Side-chain substitutions in a minibinder against a Bacteroidota tautomerase

The target was a tautomerase from Bacteroidota, with this sequence: MPYIQLEVRNHYPIETKKALAKAIGKAYAEIMEADIRRITVTIRELGDGSIWRCSEDEPWPAAIMMCDIRSGRPESMREELSKALVLLCNTHLELAVNELNIEFTQHSGDEMYHQWLGRLSDDWKPGGN

The starting design was a 94-residue minibinder: GLKELRKEMLDIMLDALGFADSYAEEAEKDKSEEGKEARKAHKNMYKYANQIFMIFLKAGDDDEEARAEIAKLARAFMKNVKIFAEYVERMKKQ

A model of the two together, with the target as the first chain:
């Protein structure tokens, strides 16, 4: 199950977060060729003082997104998704494009229980969502 | 098809938005009419980029009407890029 974890400093209205989660799910499903019903998004509002990007001077409150996905999707799909996610986070949360870092963690399909199959999954392949 | 165009458009749009973002603080501090115009152009860049991306998510790969609408929005996006870029050039010359 694709899992998108977004960590931000600010707090947002529930409807803003719901709209963002909807947009992320749609973008992920289209770009990564996934069933939107399999996508889970968390938005972790850490608050002032709980998230920092380091620098040579003062650290600054930036955002990070962790994308936990099955292995098999090529770099070009992951790169395209990253660009879309940066745009969506700006649109909904007003994060500048340089405020959000995106990390991918990839695992074999057999490290994921697939509820619809009732078994551990396989790696991703084209057409085999 | 539109999937290949989407990839290219995201590259172009994110490059332009990143450029504009790197000068956003200067534009925010500038109370002149030029500063106001630049901030509006920056906001419009994001607006049009979002609209373009939403069309890509809805359209089929061979949707000619979607391709035409994307082209129209891309022209609007690029007009605002030009406005913002000209602002940055004027600011640097001062």
């Amino acid at each position: 199950m694709p899992y998108i974890q977004l960590e931000v400093r600010n707090h947002y209205p529930i409807e803003t977060k719901k709209a963002l989660a909807k947009a992320i799910g749609k973008a992920y499903a289209e770009i990564m060729e996934a069933d939107i019903r399999r996508i889970t998004v968390t938005i972790r509002e850490l608050g002032d003082g709980s998230i920092w990007r380091c620098s040579e001077d003062e650290p600054w409150p930036a955002a990070i997104m962790m994308c936990d996905i099955r292995s098999g999707r090529p770099e070009s799909m992951r790169e395209e998704l990253s660009k879309a996610l940066v745009l969506l986070c700006n649109t909904h949360l007003e994060l500048a494009v340089n405020e959000l870092n995106i990390e991918f963690t990839q695992h074999s399909g057999d490290e994921m229980y697939h509820q619809w199959l009732g078994r551990l999954s396989d790696d991703w392949k084209p057409g085999g969502n | 098809g539109l999937k290949e165009l989407r990839k290219e458009m995201l590259d172009i749009m994110l490059d332009a938005l990143g450029f504009a973002d790197s000068y956003a603080e200067e534009a925010e501090k500038d109370k002149s009419e030029e500063g106001k115009e630049a901030r509006k152009a920056h906001k419009n860049m994001y607006k049009y980029a979002n609209q373009i991306f939403m069309i890509f998510l809805k359209a089929g790969d061979d949707d000619e009407e979607a391709r035409a609408e994307i082209a129209k929005l891309a022209r609007a996006f690029m007009k605002n890029v030009k406005i913002f870029a000209e602002y940055v050039e004027r600011m640097k010359k001062q």

All structures and binding outcomes described here came from computation, and none was measured.

The first candidate carried L57A, and its predicted binding was much weaker than that of the starting design, which remained the baseline. On the binder's second helix, L57 had rested against target K26, A27 and E30. With alanine, the binder could not be placed reliably, suggesting that a methyl group was too small to cover this patch.

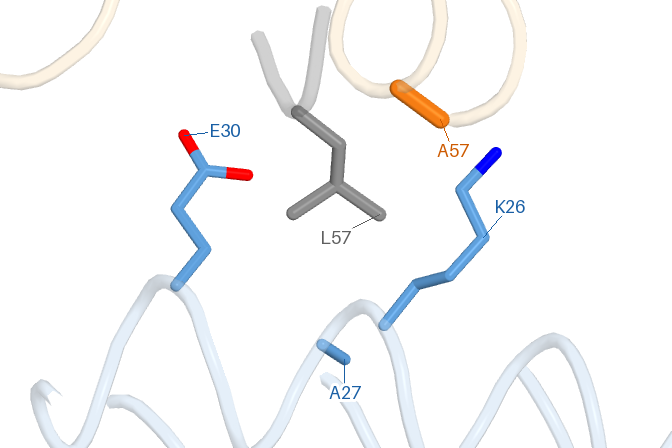
L57A beside target K26, A27 and E30, with the old side chain in gray, the new one in orange and target residues in blue. Throughout, dashed lines are the polar contacts of just the one model drawn; the text follows the consensus of the predictions, so the two can differ.

Together, L10K, A49V and L57I were predicted to destabilize the complex severely. Binder L10, on the first helix, had lain against target E80 and A84, and binder A49, on the second, against target L87. No dependable binding mode emerged. Burying a lysine charge or putting β-branched residues into a helix could each have been costly, but the effects could not be separated.

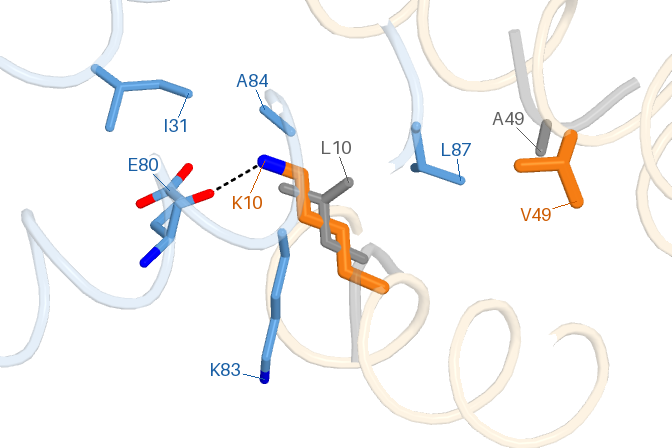
L10K and A49V with target I31, E80, K83, A84 and L87.

Pairing D21S with K93A gave stronger predicted binding, and this candidate became the baseline. On the first helix, D21 had touched target V97 and hydrogen-bonded to its backbone, whereas serine only grazed target V97 and N98. Position 93, on the binder's third helix, had no lasting contact before or after. The contacts did not explain the gain.

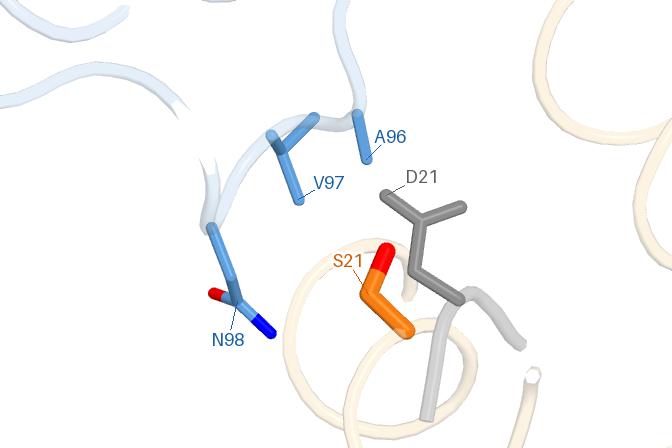
D21S near target A96, V97 and N98.

The single substitution K3M was predicted to stabilize the complex greatly and was carried forward. The lysine, early in the first helix, had only brushed target E30 and E80, and methionine made no persistent contact. Elsewhere, binder L10, M13 and L14 closed around target L87, while L10 left target A84 and binder Y46 left target V97. The benefit may therefore have been indirect, arising from a shift that better buried the nonpolar side chain of L87.

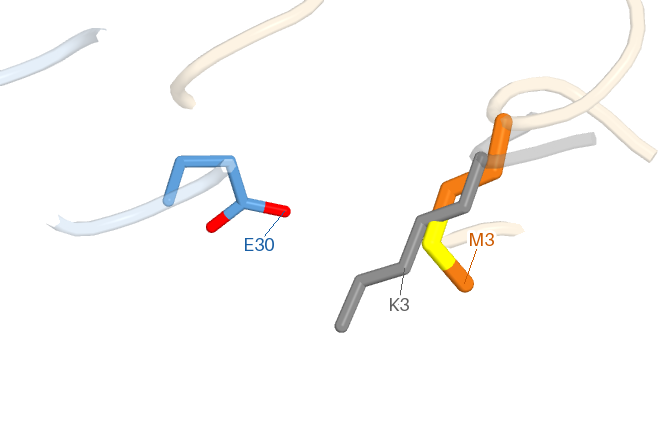
K3M shown with target E30.

With K58E, on the second helix, predicted binding became much weaker, and the baseline was kept. Lysine had made no regular contact, and glutamate only just reached target K26, whose opposite charge offered no obvious reason for a penalty. However, binder L10, M13 and L14 all withdrew from target L87. Undoing the packing that had accompanied K3M was a plausible cause.

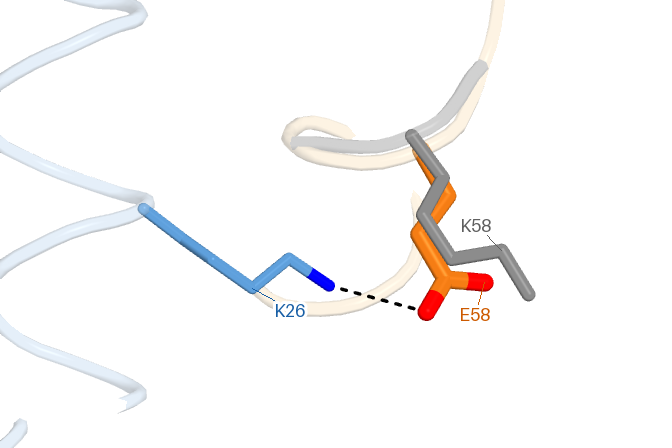
K58E shown with target K26.

A candidate combining L14N and S21I also had much weaker predicted binding. On the first helix, L14 had covered target K83, V86 and L87. Asparagine still touched L87 and hydrogen-bonded to the target backbone at K83 and L87, but offered less nonpolar surface. Isoleucine at binder position 21 met target E94, L95 and A96, yet lacked the hydrogen bond that serine made to the V97 backbone in this baseline. Either exchange could have been responsible.

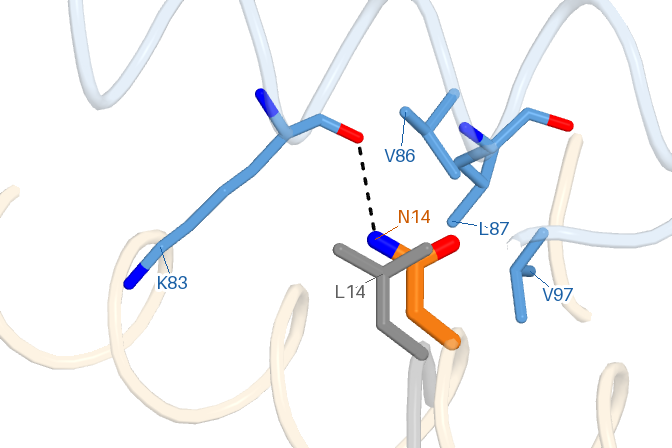
L14N among target K83, V86, L87 and V97.

S21D, S22D and N50F were jointly predicted to destabilize the complex markedly. Aspartate at binder position 21 preserved the bond to target V97, and position 22 stayed clear of the interface. On the second helix, N50 had hydrogen-bonded to target H92, whereas phenylalanine lay across target L88, T91 and H92 without that bond. Binder L10 and M13 also lost target L87, so the bulky ring may have gained local packing at the first helix's expense.

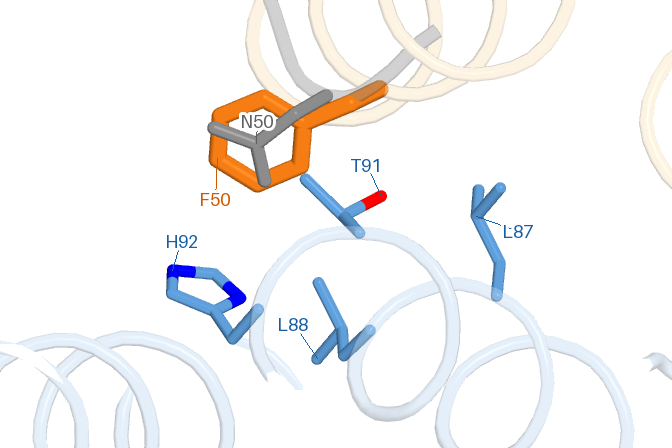
N50F beside target L87, L88, T91 and H92.

Introducing L17F and F53W made predicted binding far weaker. On the first helix, F17 retained leucine's contacts with target L87 and N90. On the second, W53 kept target A84, L87 and L88 but exchanged A27 for I31. Binder S21 lost its bond to target V97, and binder M54 parted from target A23, suggesting that one or both larger side chains had disturbed the seating of the helices.

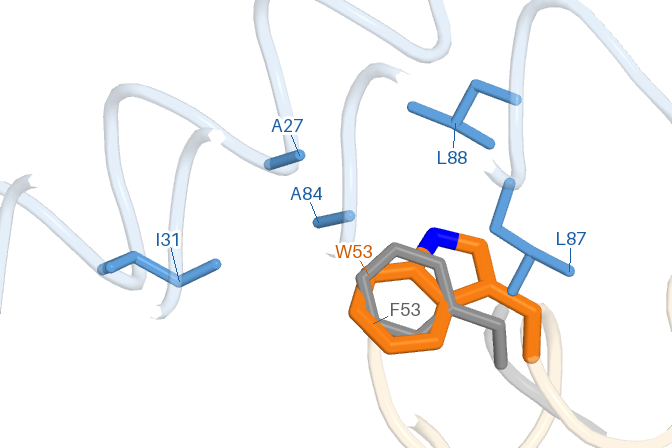
F53W among target A27, I31, A84, L87 and L88.

For R6K with M54R, the prediction was a strongly destabilized complex. R6, on the first helix, had formed salt bridges with both target E30 and E80, and M54, on the second, had touched target A23. The candidate had no well-defined placement. Lysine keeps the charge but lacks arginine's broad guanidinium group and may have bridged the two acids poorly, while a charge at position 54 may have been ill suited to a nonpolar neighbour.

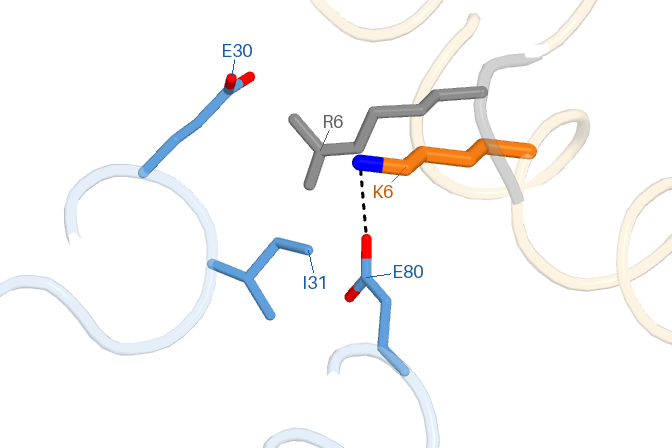
R6K near target E30, I31 and E80.

Predicted binding was weaker with L14V and L57M, although the drop was less severe. Both new side chains retained their predecessors' partners: target K83, V86 and L87 for valine, and target K26, A27 and E30 for methionine. Binder L10, M13 and L17 nevertheless lost contact with target L87. Staying hydrophobic was apparently not enough, perhaps because side-chain shape determined how the neighbouring residues fitted.

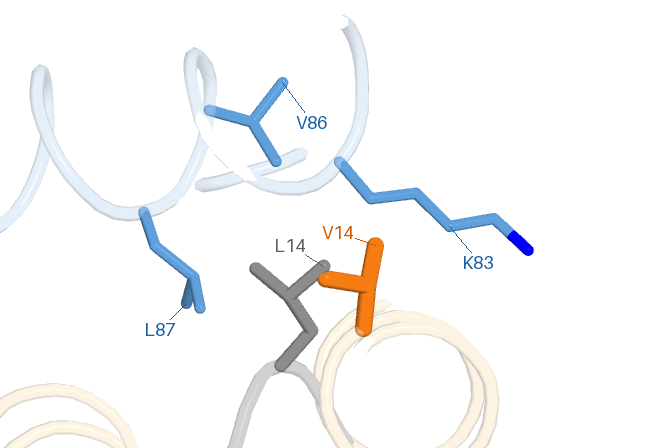
L14V against target K83, V86 and L87.

The combination of K7E, L14F and F53V was predicted to destabilize the complex greatly. No reliable arrangement was found, leaving only the old contacts as clues. On the first helix, K7 had leaned on target E80, which glutamate might repel. Phenylalanine might have crowded the site of binder L14, and valine could hardly have spanned target A27, A84, L87 and L88 as F53 had.

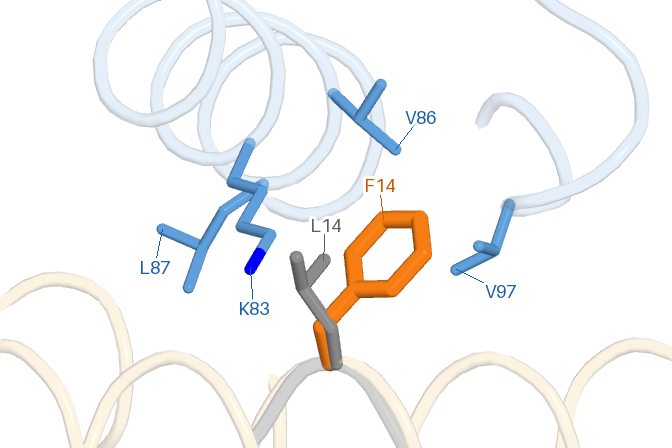
L14F, superimposed on the earlier design's pose, with target K83, V86, L87 and V97.

On its own, S21F led to much weaker predicted binding. Phenylalanine still touched target A96, but the hydrogen bond to the target V97 backbone disappeared, as did that between binder N50 and target H92. This target loop seemed to suit a small polar side chain better than a large ring.

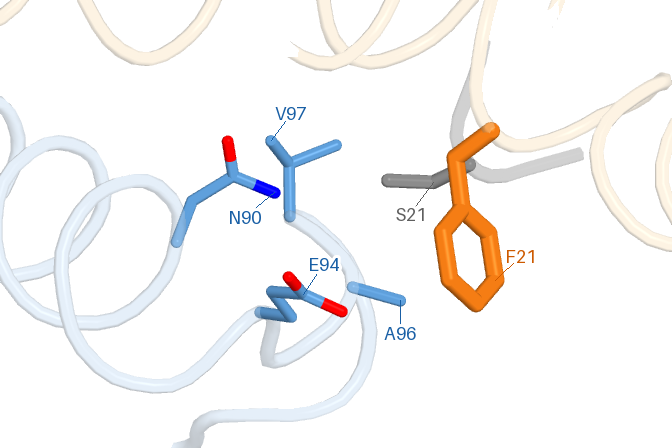
S21F near target N90, E94, A96 and V97.

When L14F, L17A and Y46W were made together, predicted binding was far weaker. Both leucines had helped cover target L87, and Y46, on the second helix, had lain along target N90, T91 and E94. The new interface was too uncertain to interpret. Enlarging two side chains while shortening another may have created both crowding and a gap.

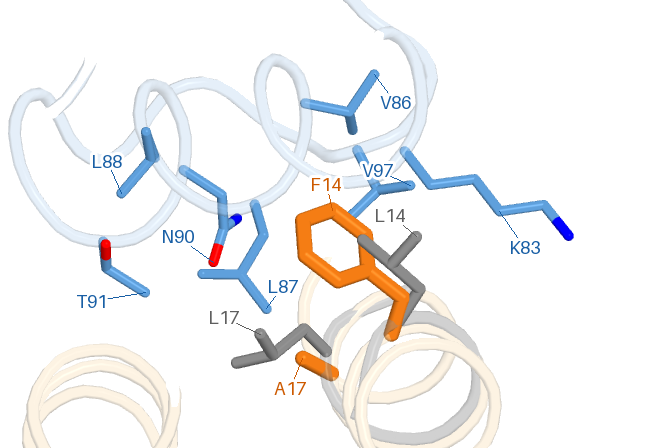
L14F and L17A, overlaid on the earlier design's pose, with target K83, V86, L87, L88, N90, T91 and V97.

A candidate bearing R6L, S21D and E33A was predicted to destabilize the complex severely, and its position on the target was unresolved. Binder E33, on the second helix, had made no sustained contact, and aspartate at position 21 had bonded to target V97 in earlier designs. Loss of the R6 salt bridges to target E30 and E80 was thus a likely contributor, though it was not tested alone.

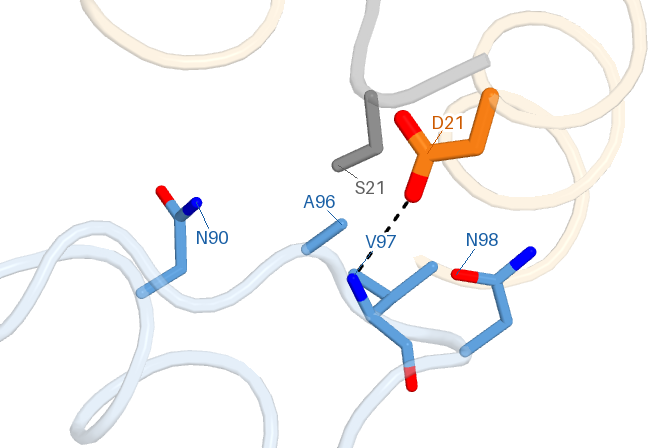
S21D beside target N90, A96, V97 and N98.

With E8L, S21D and Y46R, predicted binding was stronger, and all three substitutions entered the baseline. Arginine kept tyrosine's contacts with target N90, T91 and E94 and added a salt bridge to E94, while binder K43 lost its own bridge to that residue. D21 maintained the contact with target A96 and the bond to the V97 backbone, and added a hydrogen bond to target N90. Position 8, on the first helix, remained outside the interface. Elsewhere, binder L14 reached target V97 and binder N50 bonded to target T91, although binder L17 left target L87. The added polar interactions plausibly helped, but no single substitution could be credited.

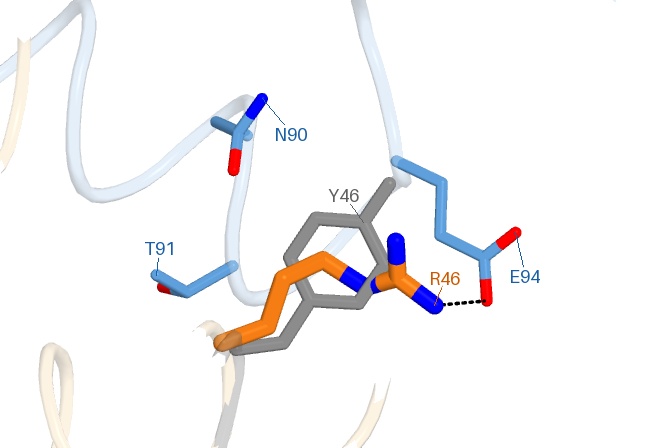
Y46R with target N90, T91 and E94.

Relative to that baseline, L17Y, D21M and R46Y gave much weaker predicted binding. The binder could not be positioned with confidence. Methionine could not reproduce aspartate's side-chain hydrogen bonding, tyrosine at position 46 could not form a salt bridge with target E94, and tyrosine at position 17 may have crowded target N90. Any of these could have contributed.

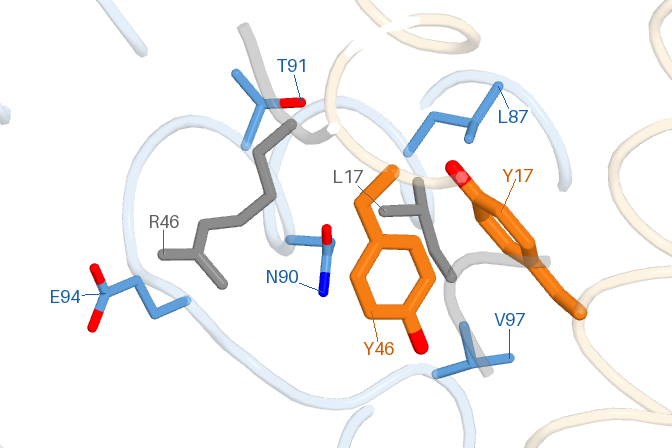
R46Y and L17Y near target L87, N90, T91, E94 and V97.

The best design overall therefore carried K3M, E8L, Y46R and K93A, with position 21 restored to aspartate. Its interface was modelled with confidence, and its predicted binding was much stronger than that of the starting design. Its sequence was: GLMELRKLMLDIMLDALGFADSYAEEAEKDKSEEGKEARKAHKNMRKYANQIFMIFLKAGDDDEEARAEIAKLARAFMKNVKIFAEYVERMKAQ

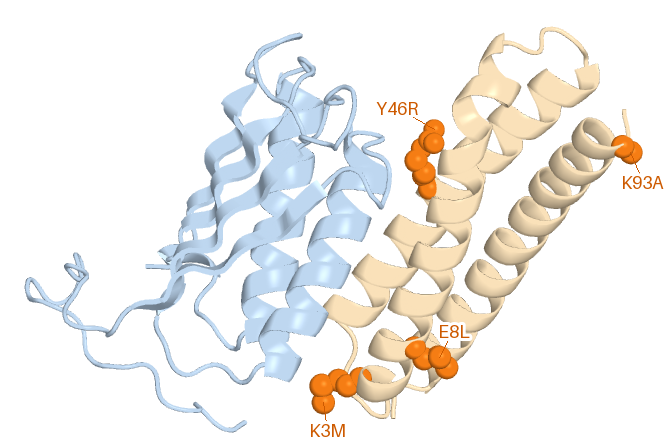
The whole final complex, with the target in pale blue, the binder in pale orange and side chains that differ from the start as orange spheres.

The predictions favored a hydrophobic centre in which binder L10, M13, L14 and F53 surrounded target L87, extended by binder M54 against target A23 and binder L57 against target K26, A27 and E30. Methionine was preferred to lysine at binder position 3, apparently through an indirect effect on this packing. Around that centre, the favored design matched charges, pairing binder R6 with target E30 and E80, binder D11 with target K83, and binder R46 with target E94. Small polar side chains supplied hydrogen bonds, from binder D21 to target N90 and the V97 backbone, and from binder N50 to target T91 and H92. Serine also served at position 21.

The clearest substitutions to avoid, each tested alone, were L57A, S21F and K58E. Evidence from combinations was less direct, but the predictions also disfavored replacing binder R6, L14 or F53, putting a charge at position 10 or 54, and placing aromatic rings at position 14, 17 or 50.